A tyrosine, set in a helix beside a run of largely hydrophobic strand residues, is the landmark of this site on a thioredoxin domain-containing protein from Batrachochytrium dendrobatidis. The binder is a 120-residue nanobody, numbered sequentially rather than by an antibody scheme. All structures and effects here come from computer prediction, and none has been confirmed by experiment.

Target: MVTPGTTIEAGDDLDAILRQAHHIPVIVDFYADWCGPCRILGPVLEKLVSANGKCILVKVNIDEAQEVSSRYQIASLPTVAAFRDGVLVDSFLGSRDPTFIKEFIEKISK

Starting nanobody: QVQLQESGGGLVQPGGSLRLSCTASESISSFLSVGWYRQISGKERELVARINNLGHSIDYSDSVKGRFTITRDNTKNTVYLQMNSLKRGDTAVYYCNARVTRGGDQYNIWGQGTQVTVSS

Predicted structure:
Amino acid sequence: MVTPGTTIEAGDDLDAILRQAHHIPVIVDFYADWCGPCRILGPVLEKLVSANGKCILVKVNIDEAQEVSSRYQIASLPTVAAFRDGVLVDSFLGSRDPTFIKEFIEKISK
Amino acid sequence: QVQLQESGGGLVQPGGSLRLSCTASESISSFLSVGWYRQISGKERELVARINNLGHSIDYSDSVKGRFTITRDNTKNTVYLQMNSLKRGDTAVYYCNARVTRGGDQYNIWGQGTQVTVSS
């Protein structure tokens, strides 16, 4: 069940979530617990997605979802990718300031 | 129906160079990856070089490192493979490949292949 503005933790079920999110943009945050910048980025993403209310944040811990992380060829952290109707539409690497993230979310949500 | 169109194959002497091109019918920045595989006669298709869009990285097989360079031009939806210092063992059909995601499923899209022959 996908609800705009919410955050979901996902693993090997990421592709199923992308299939279920008809017309709702999905922002995926690939992270790891040992990744310092990921710990800064995650809460900011969650807050801004909730405030925006038009897309879903899916968080994927690469250590707990190794098959999915390998298939998406995640090579550095954090990696943030946006999908619409199952198609990649934009991405960025690394932690970014809240203004950048807000603009990213707004662009994806249009 | 994503289409990939290859060009640039041909006959070349050992030590020579060729540049392969692959033009996509859609934006290559929307693919998960785009690159080149080859099939040497009697062998399975193998990776040559690949650009990974999410990881922002490039993979090369060990056999081509330092000799081949993959690049892209997003404005032309084109991926290039510059092949230098060619050896007879590089003789193969070279295929453009794109890995795409559609509706949460991942697919491989292949070009028709272009023959590269390295012979004296």
């Amino acid at each position: 069940m996908v609800t705009p503005g919410t955050t979901i933790e996902a693993g090997d079920d990421l592709d199923a979530i992308l299939r279920q999110a008809h017309h709702i943009p999905v922002i995926v945050d690939f992270y790891a617990d040992w990744c310092g910048p990921c710990r800064i980025l995650g809460p900011v993403l969650e807050k801004l997605v909730s405030a925006n209310g038009k897309c879903i944040l899916v968080k994927v811990n690469i250590d707990e979802a190794q098959e999915v992380s390998s298939r998406y060829q995640i090579a550095s952290l954090p990696t943030v990718a946006a999908f619409r109707d199952g198609v990649l539409v934009d991405s960025f690497l690394g932690s970014r300031d809240p203004t950048f993230i807000k603009e990213f979310i707004e662009k994806i949500s249009k | 129906q994503v289409q990939l169109q290859e060009s640039g194959g041909g006959l070349v002497q050992p030590g020579g160079s060729l540049r392969l091109s692959c033009t996509a019918s859609e934006s290559i920045s929307s693919f998960l990856s785009v690159g080149w595989y080859r099939q040497i006669s009697g062998k399975e298709r193998e990776l040559v070089a690949r650009i990974n869009n999410l990881g922002h990285s490039i993979d090369y097989s060990d056999s081509v490192k330092g000799r081949f360079t993959i690049t892209r031009d997003n404005t032309k939806n084109t991926v290039y493979l510059q092949m230098n210092s060619l050896k007879r063992g590089d003789t193969a059909v070279y295929y453009c490949n794109a890995r795409v995601t559609r509706g949460g499923d991942q697919y491989n899209i292949w070009g028709q292949g272009t023959q590269v022959t390295v012979s004296s």

That tyrosine is the target's Y72. At the start, the binder's L32 in CDR1 and L54 in CDR2 both rest against it, while CDR3 reaches the target's F83, G86 and R19. Substitutions are always in the binder, the residues they touch belong to the target, and each mutant is compared with the parent sequence, the best design so far.

We begin with F31→S + R102→W + G103→R. F31 in CDR1 grazes L88; in CDR3, R102 grazes G86, and G103 lies near R19, D85 and G86. The predicted outcome is a loss of binding. The mutant has no reliable pose, so contacts cannot tell us which substitution is responsible.

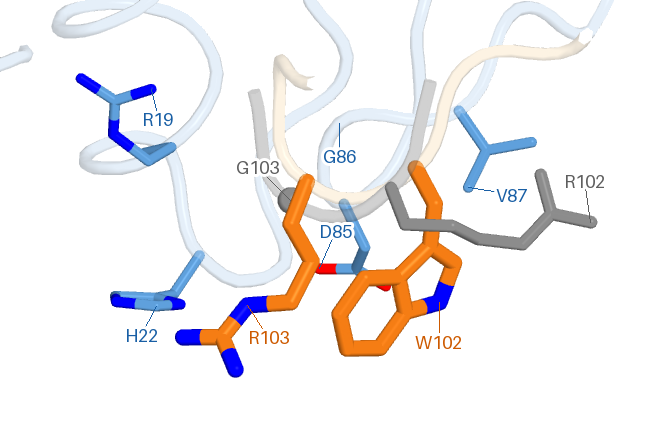
G103→R and R102→W near R19, D85, G86 and V87, with old side chains gray, new ones orange and target residues blue. Each close-up shows one of several predicted models, with close polar atoms joined by dashes; some don't hold up in repeat predictions, and the text doesn't count them.

Q106 in CDR3 lightly touches R71 and Y72. Adding Q106→E should make binding weaker, by prediction, and the parent sequence stays. No dependable pose emerges. A glutamate near an arginine looks attractive on paper, but the target's acidic D15 is also nearby and may repel it.

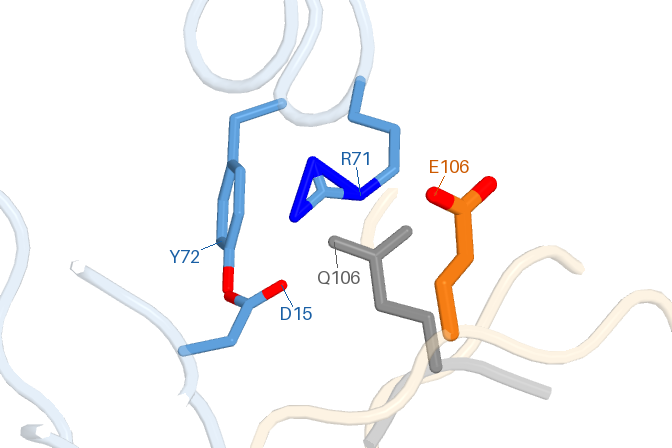
Q106→E with the target's D15, R71 and Y72.

R102→W now appears alone, at a position that only skims G86. Once it is made, the modelled interaction is essentially preserved, and the substitution is not kept. The tryptophan merely brushes G86 and V87, suggesting a peripheral position. The first mutant's loss therefore probably involves F31→S or G103→R.

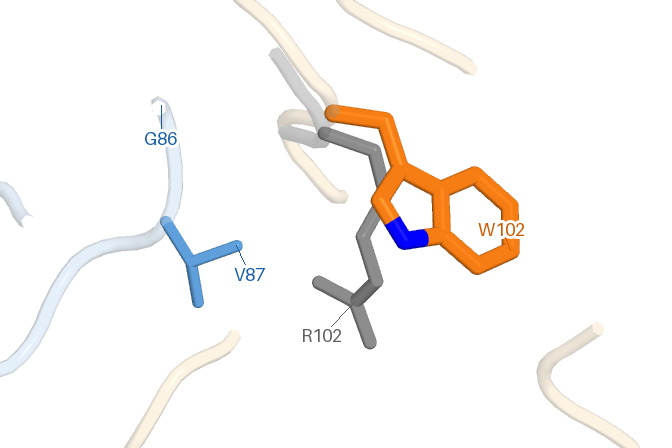
R102→W beside the target's G86 and V87.

In S29→L + L32→F + H56→Y, S29 in CDR1 starts with a faint contact to L88, L32 lies against Y72, and H56 in CDR2 against L93. The computed outcome is a large loss of binding. The complex cannot be modelled with confidence. All three side chains grow, so crowding is plausible, though we cannot say where.

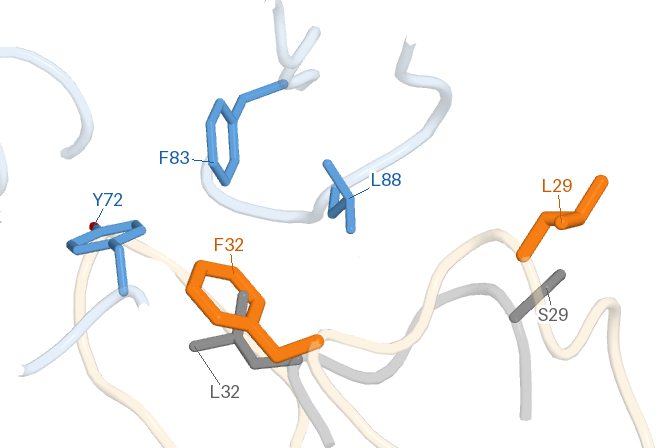
L32→F and S29→L with the target's Y72, F83 and L88.

L54→D replaces a leucine nestled among Y72, A81 and L88. This is expected to make binding much weaker. There is no trustworthy pose, but the chemistry suggests a reason: an aspartate here would give up its surrounding water for nonpolar neighbors that cannot compensate its charge.

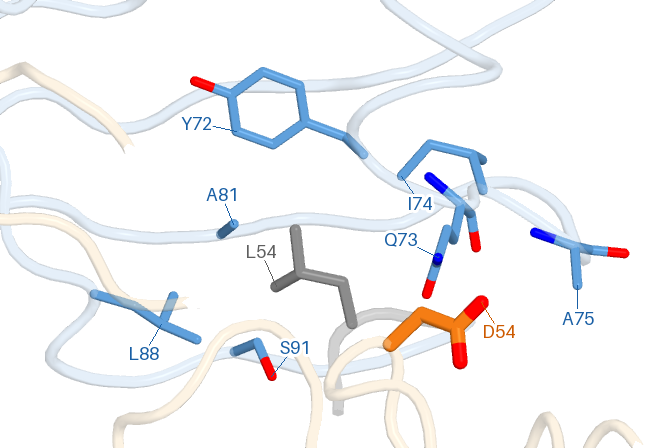
L54→D laid onto the parent's pose, near the target's Y72, I74, A81 and L88.

L32→W + L54→Y puts aromatic rings in place of both leucines that lean on Y72. With the pair made, the predicted interaction is severely undermined, and no convincing pose remains. The rings may be too bulky for the space around Y72, although their effects cannot be separated.

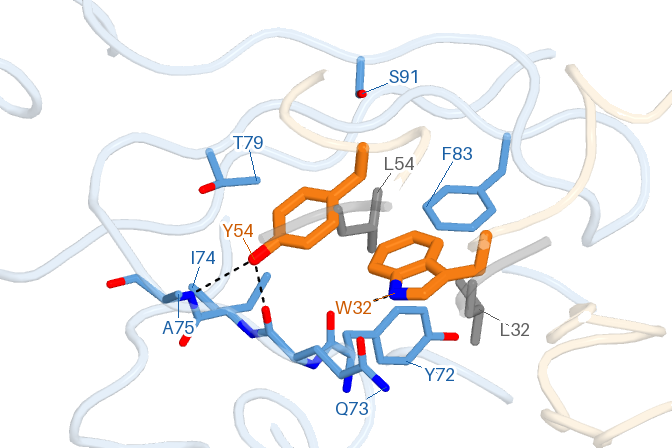
L54→Y and L32→W with the target's Y72, I74, T79 and F83.

T101→V + Q106→E alters CDR3, where T101 rests on F83 and hydrogen-bonds to the G86 backbone, and Q106 skims R71 and Y72. The result is a predicted loss of binding, with the pose uncertain. Since Q106→E is unfavorable alone, this mutant says little about the valine.

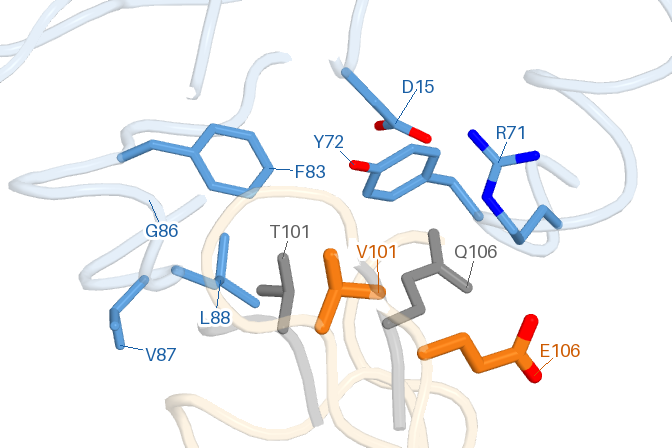
T101→V and Q106→E with the target's D15, R71, Y72, F83 and G86.

F31→Y + L32→Q + L54→E changes the residue grazing L88 and the two leucines on Y72. The model expects much weaker binding and offers no firm pose. Polar side chains probably suit this nonpolar patch poorly, in keeping with L54→D, but no one substitution is isolated.

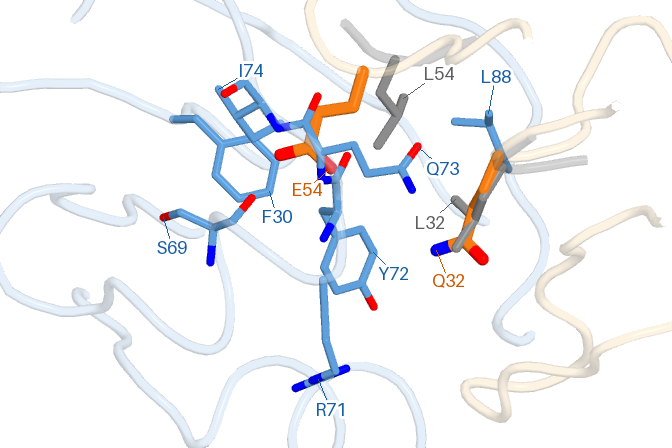
L54→E and L32→Q laid onto the parent's pose, near the target's Y72, Q73, I74 and L88.

L32→F + R50→D combines a change against Y72 with a charge reversal in CDR2, where R50 just reaches Q73. The computed interaction is badly undermined, and the binder's placement is unresolved. Both mutants carrying L32→F fare very poorly, which casts suspicion on the ring, yet each has other substitutions too.

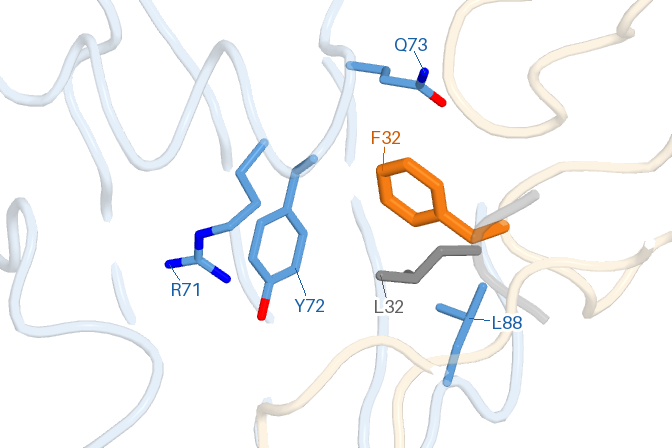
L32→F with the target's R71, Y72, Q73 and L88.

H56→S + R102→S shortens the residue lying on L93 and the one skimming G86. The predicted outcome is no real change in binding, so the parent sequence stands. S56 makes no lasting contact, and S102 brushes G86 and V87. The histidine's contact with L93 apparently contributes little.

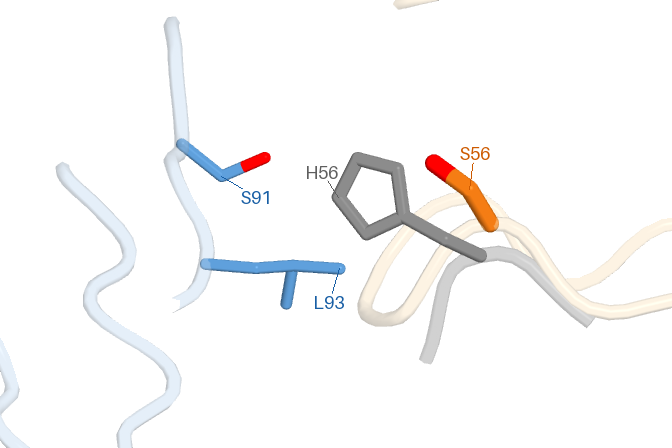
H56→S beside the target's S91 and L93.

D105→S replaces a CDR3 aspartate that forms a salt bridge with R19. Modelled binding comes out about the same, and the substitution is left behind. The serine hardly reaches R19. Exposed salt bridges often add little, because water serves both charges nearly as well, and that may apply here.

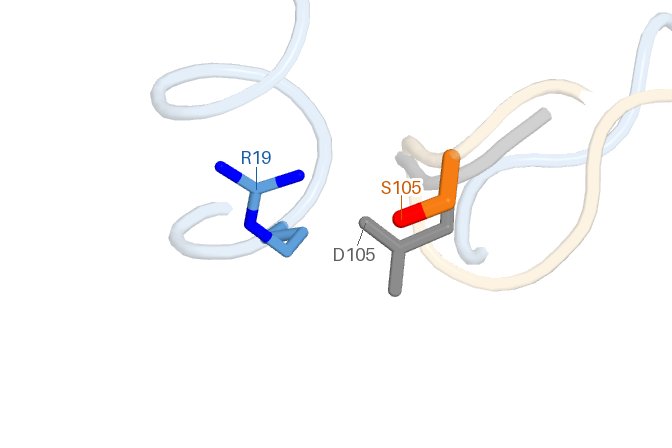
D105→S beside the target's R19.

L54→P returns to the leucine among Y72, A81 and L88. Once it is made, the predicted interaction is greatly weakened, with no credible pose. Proline is nonpolar, but it is short, constrains the backbone and lacks an amide hydrogen. Taken with the aspartate, this suggests that the position needs both leucine's shape and its hydrophobicity.

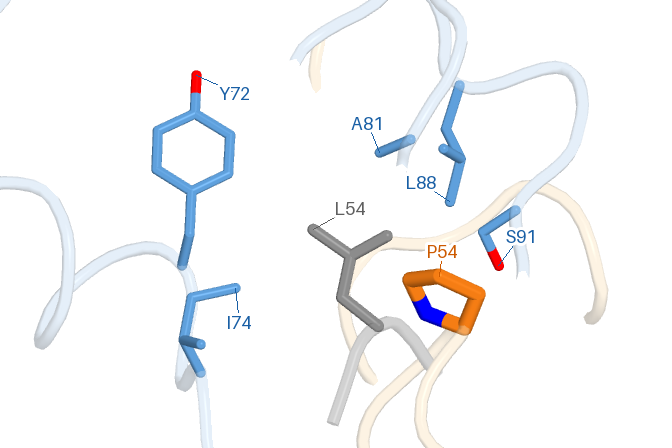
L54→P laid onto the parent's pose, near the target's Y72, A81, L88 and S91.

G55→M + H56→R changes neighbors in CDR2: G55 scarcely touches L93, while H56 rests on it. The outcome is a predicted gain in binding, and this mutant becomes the parent sequence. M55 settles against I74, A75, T79 and L93. R56 forms a salt bridge with D90 and a hydrogen bond to the backbone of S91, and the L54 backbone now bonds to S91 too. Methionine seems to fill a surface that glycine leaves vacant, while arginine supplies a complementary charge; the credit belongs to the pair.

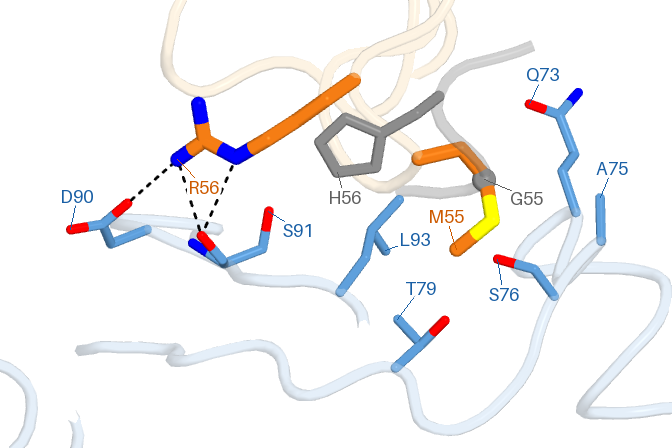
G55→M and H56→R with the target's A75, T79, D90, S91 and L93.

Next comes L32→I + R102→K + G104→A. In the new parent, L32 contacts Y72 and L88, R102 skims G86 and V87, and G104 in CDR3 lies near D15, L18, R19 and G86. Adding these should make binding tighter, according to the model, and all three are carried forward. I32 sits against Y72 and F83, K102 brushes V87, and A104 has no persistent partner. Elsewhere, S33 gains a hydrogen bond to Q73, R99 meets Q73 and L54 reaches I74, while the D105 salt bridge to R19 and the packing of Q106 on Y72 disappear. The binder may be seating itself better around Q73, though no single substitution can be credited.

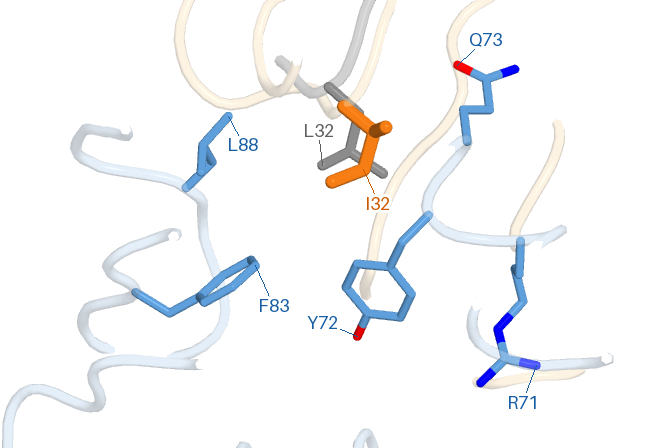
L32→I with the target's Y72, Q73, F83 and L88.

S33→Y replaces the CDR1 serine that hydrogen-bonds to Q73. With it, the modelled interaction is severely undermined and the pose becomes unreliable. Tyrosine keeps a hydroxyl but carries it much farther out, on a ring for which there is probably no room.

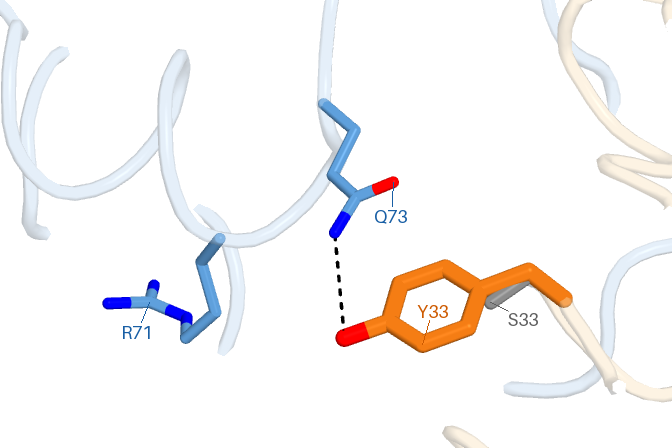
S33→Y beside the target's R71 and Q73.

S30→R + L54→W + R56→P involves S30 in CDR1, which lies on V87; L54, held among Y72, I74, A81 and L88; and R56, which bonds to D90 and S91. The predicted outcome is a large loss of binding, without a dependable pose. Proline cannot reproduce the arginine's bonds, and either larger residue may crowd the interface, but their shares are unknown.

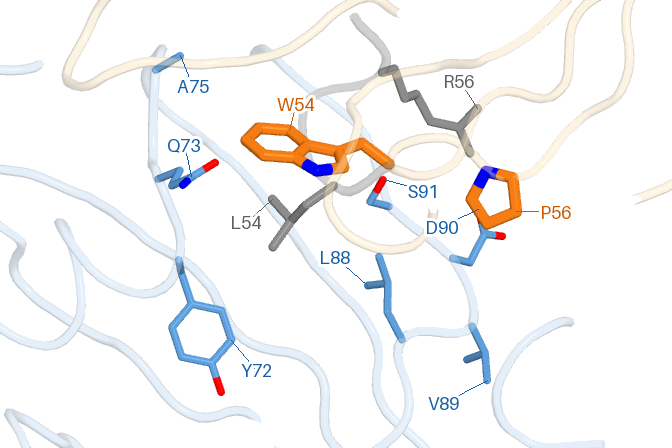
L54→W and R56→P with the target's Y72, L88, D90 and S91.

T101→V is now made alone, on a parent where T101 touches Y72 and hydrogen-bonds to the G86 backbone. Binding is expected to be tighter, and the substitution is kept. V101 nestles among L18, Y72 and F83; Y107 in CDR3 gains a hydrogen bond to D15, while I32 loses touch with F83. Swapping threonine's hydroxyl for a methyl sacrifices a hydrogen bond but likely suits these nonpolar neighbors. The earlier loss with this valine may reflect its companion Q106→E, or the different parent.

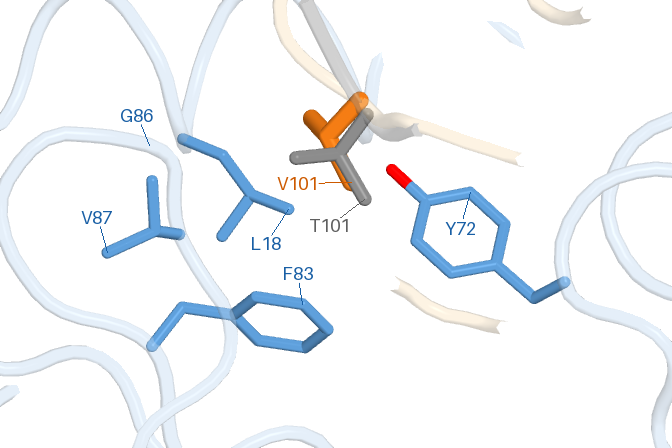
T101→V with the target's L18, Y72, F83 and G86.

This mutant is the best design overall, carrying L32→I + G55→M + H56→R + T101→V + R102→K + G104→A. Its predicted binding is far better than the starting nanobody's, although the modelled interface is only moderately confident.

Final nanobody: QVQLQESGGGLVQPGGSLRLSCTASESISSFISVGWYRQISGKERELVARINNLMRSIDYSDSVKGRFTITRDNTKNTVYLQMNSLKRGDTAVYYCNARVVKGADQYNIWGQGTQVTVSS

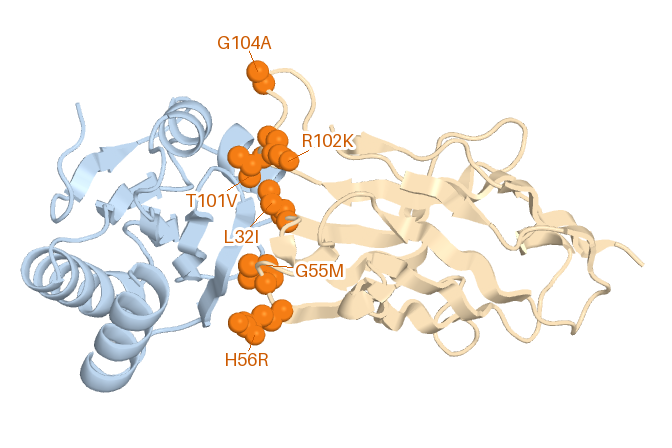
The whole final complex, with the target pale blue, the binder pale orange and side chains that differ from the start as orange spheres.

The predictions favor a binder that surrounds the target's Y72 with medium-sized aliphatic side chains: isoleucine at 32, leucine at 54 reaching I74, A81 and L88, and valine at 101 reaching L18 and F83. Beside this core, they favor methionine at 55 over the target's I74, A75, T79 and L93, together with arginine at 56 facing D90 and S91. Polar contacts complete the modelled interface, with the binder's small S33, along with R50, N52 and R99, gathered around Q73, and its Y107 meeting D15 and R71. Position 102 and the salt bridge from 105 appear to matter little. The predictions disfavor aspartate or proline at 54, tyrosine at 33 and glutamate at 106. Aromatic rings at 32 or 54 also look best avoided, though that evidence comes only from combined substitutions.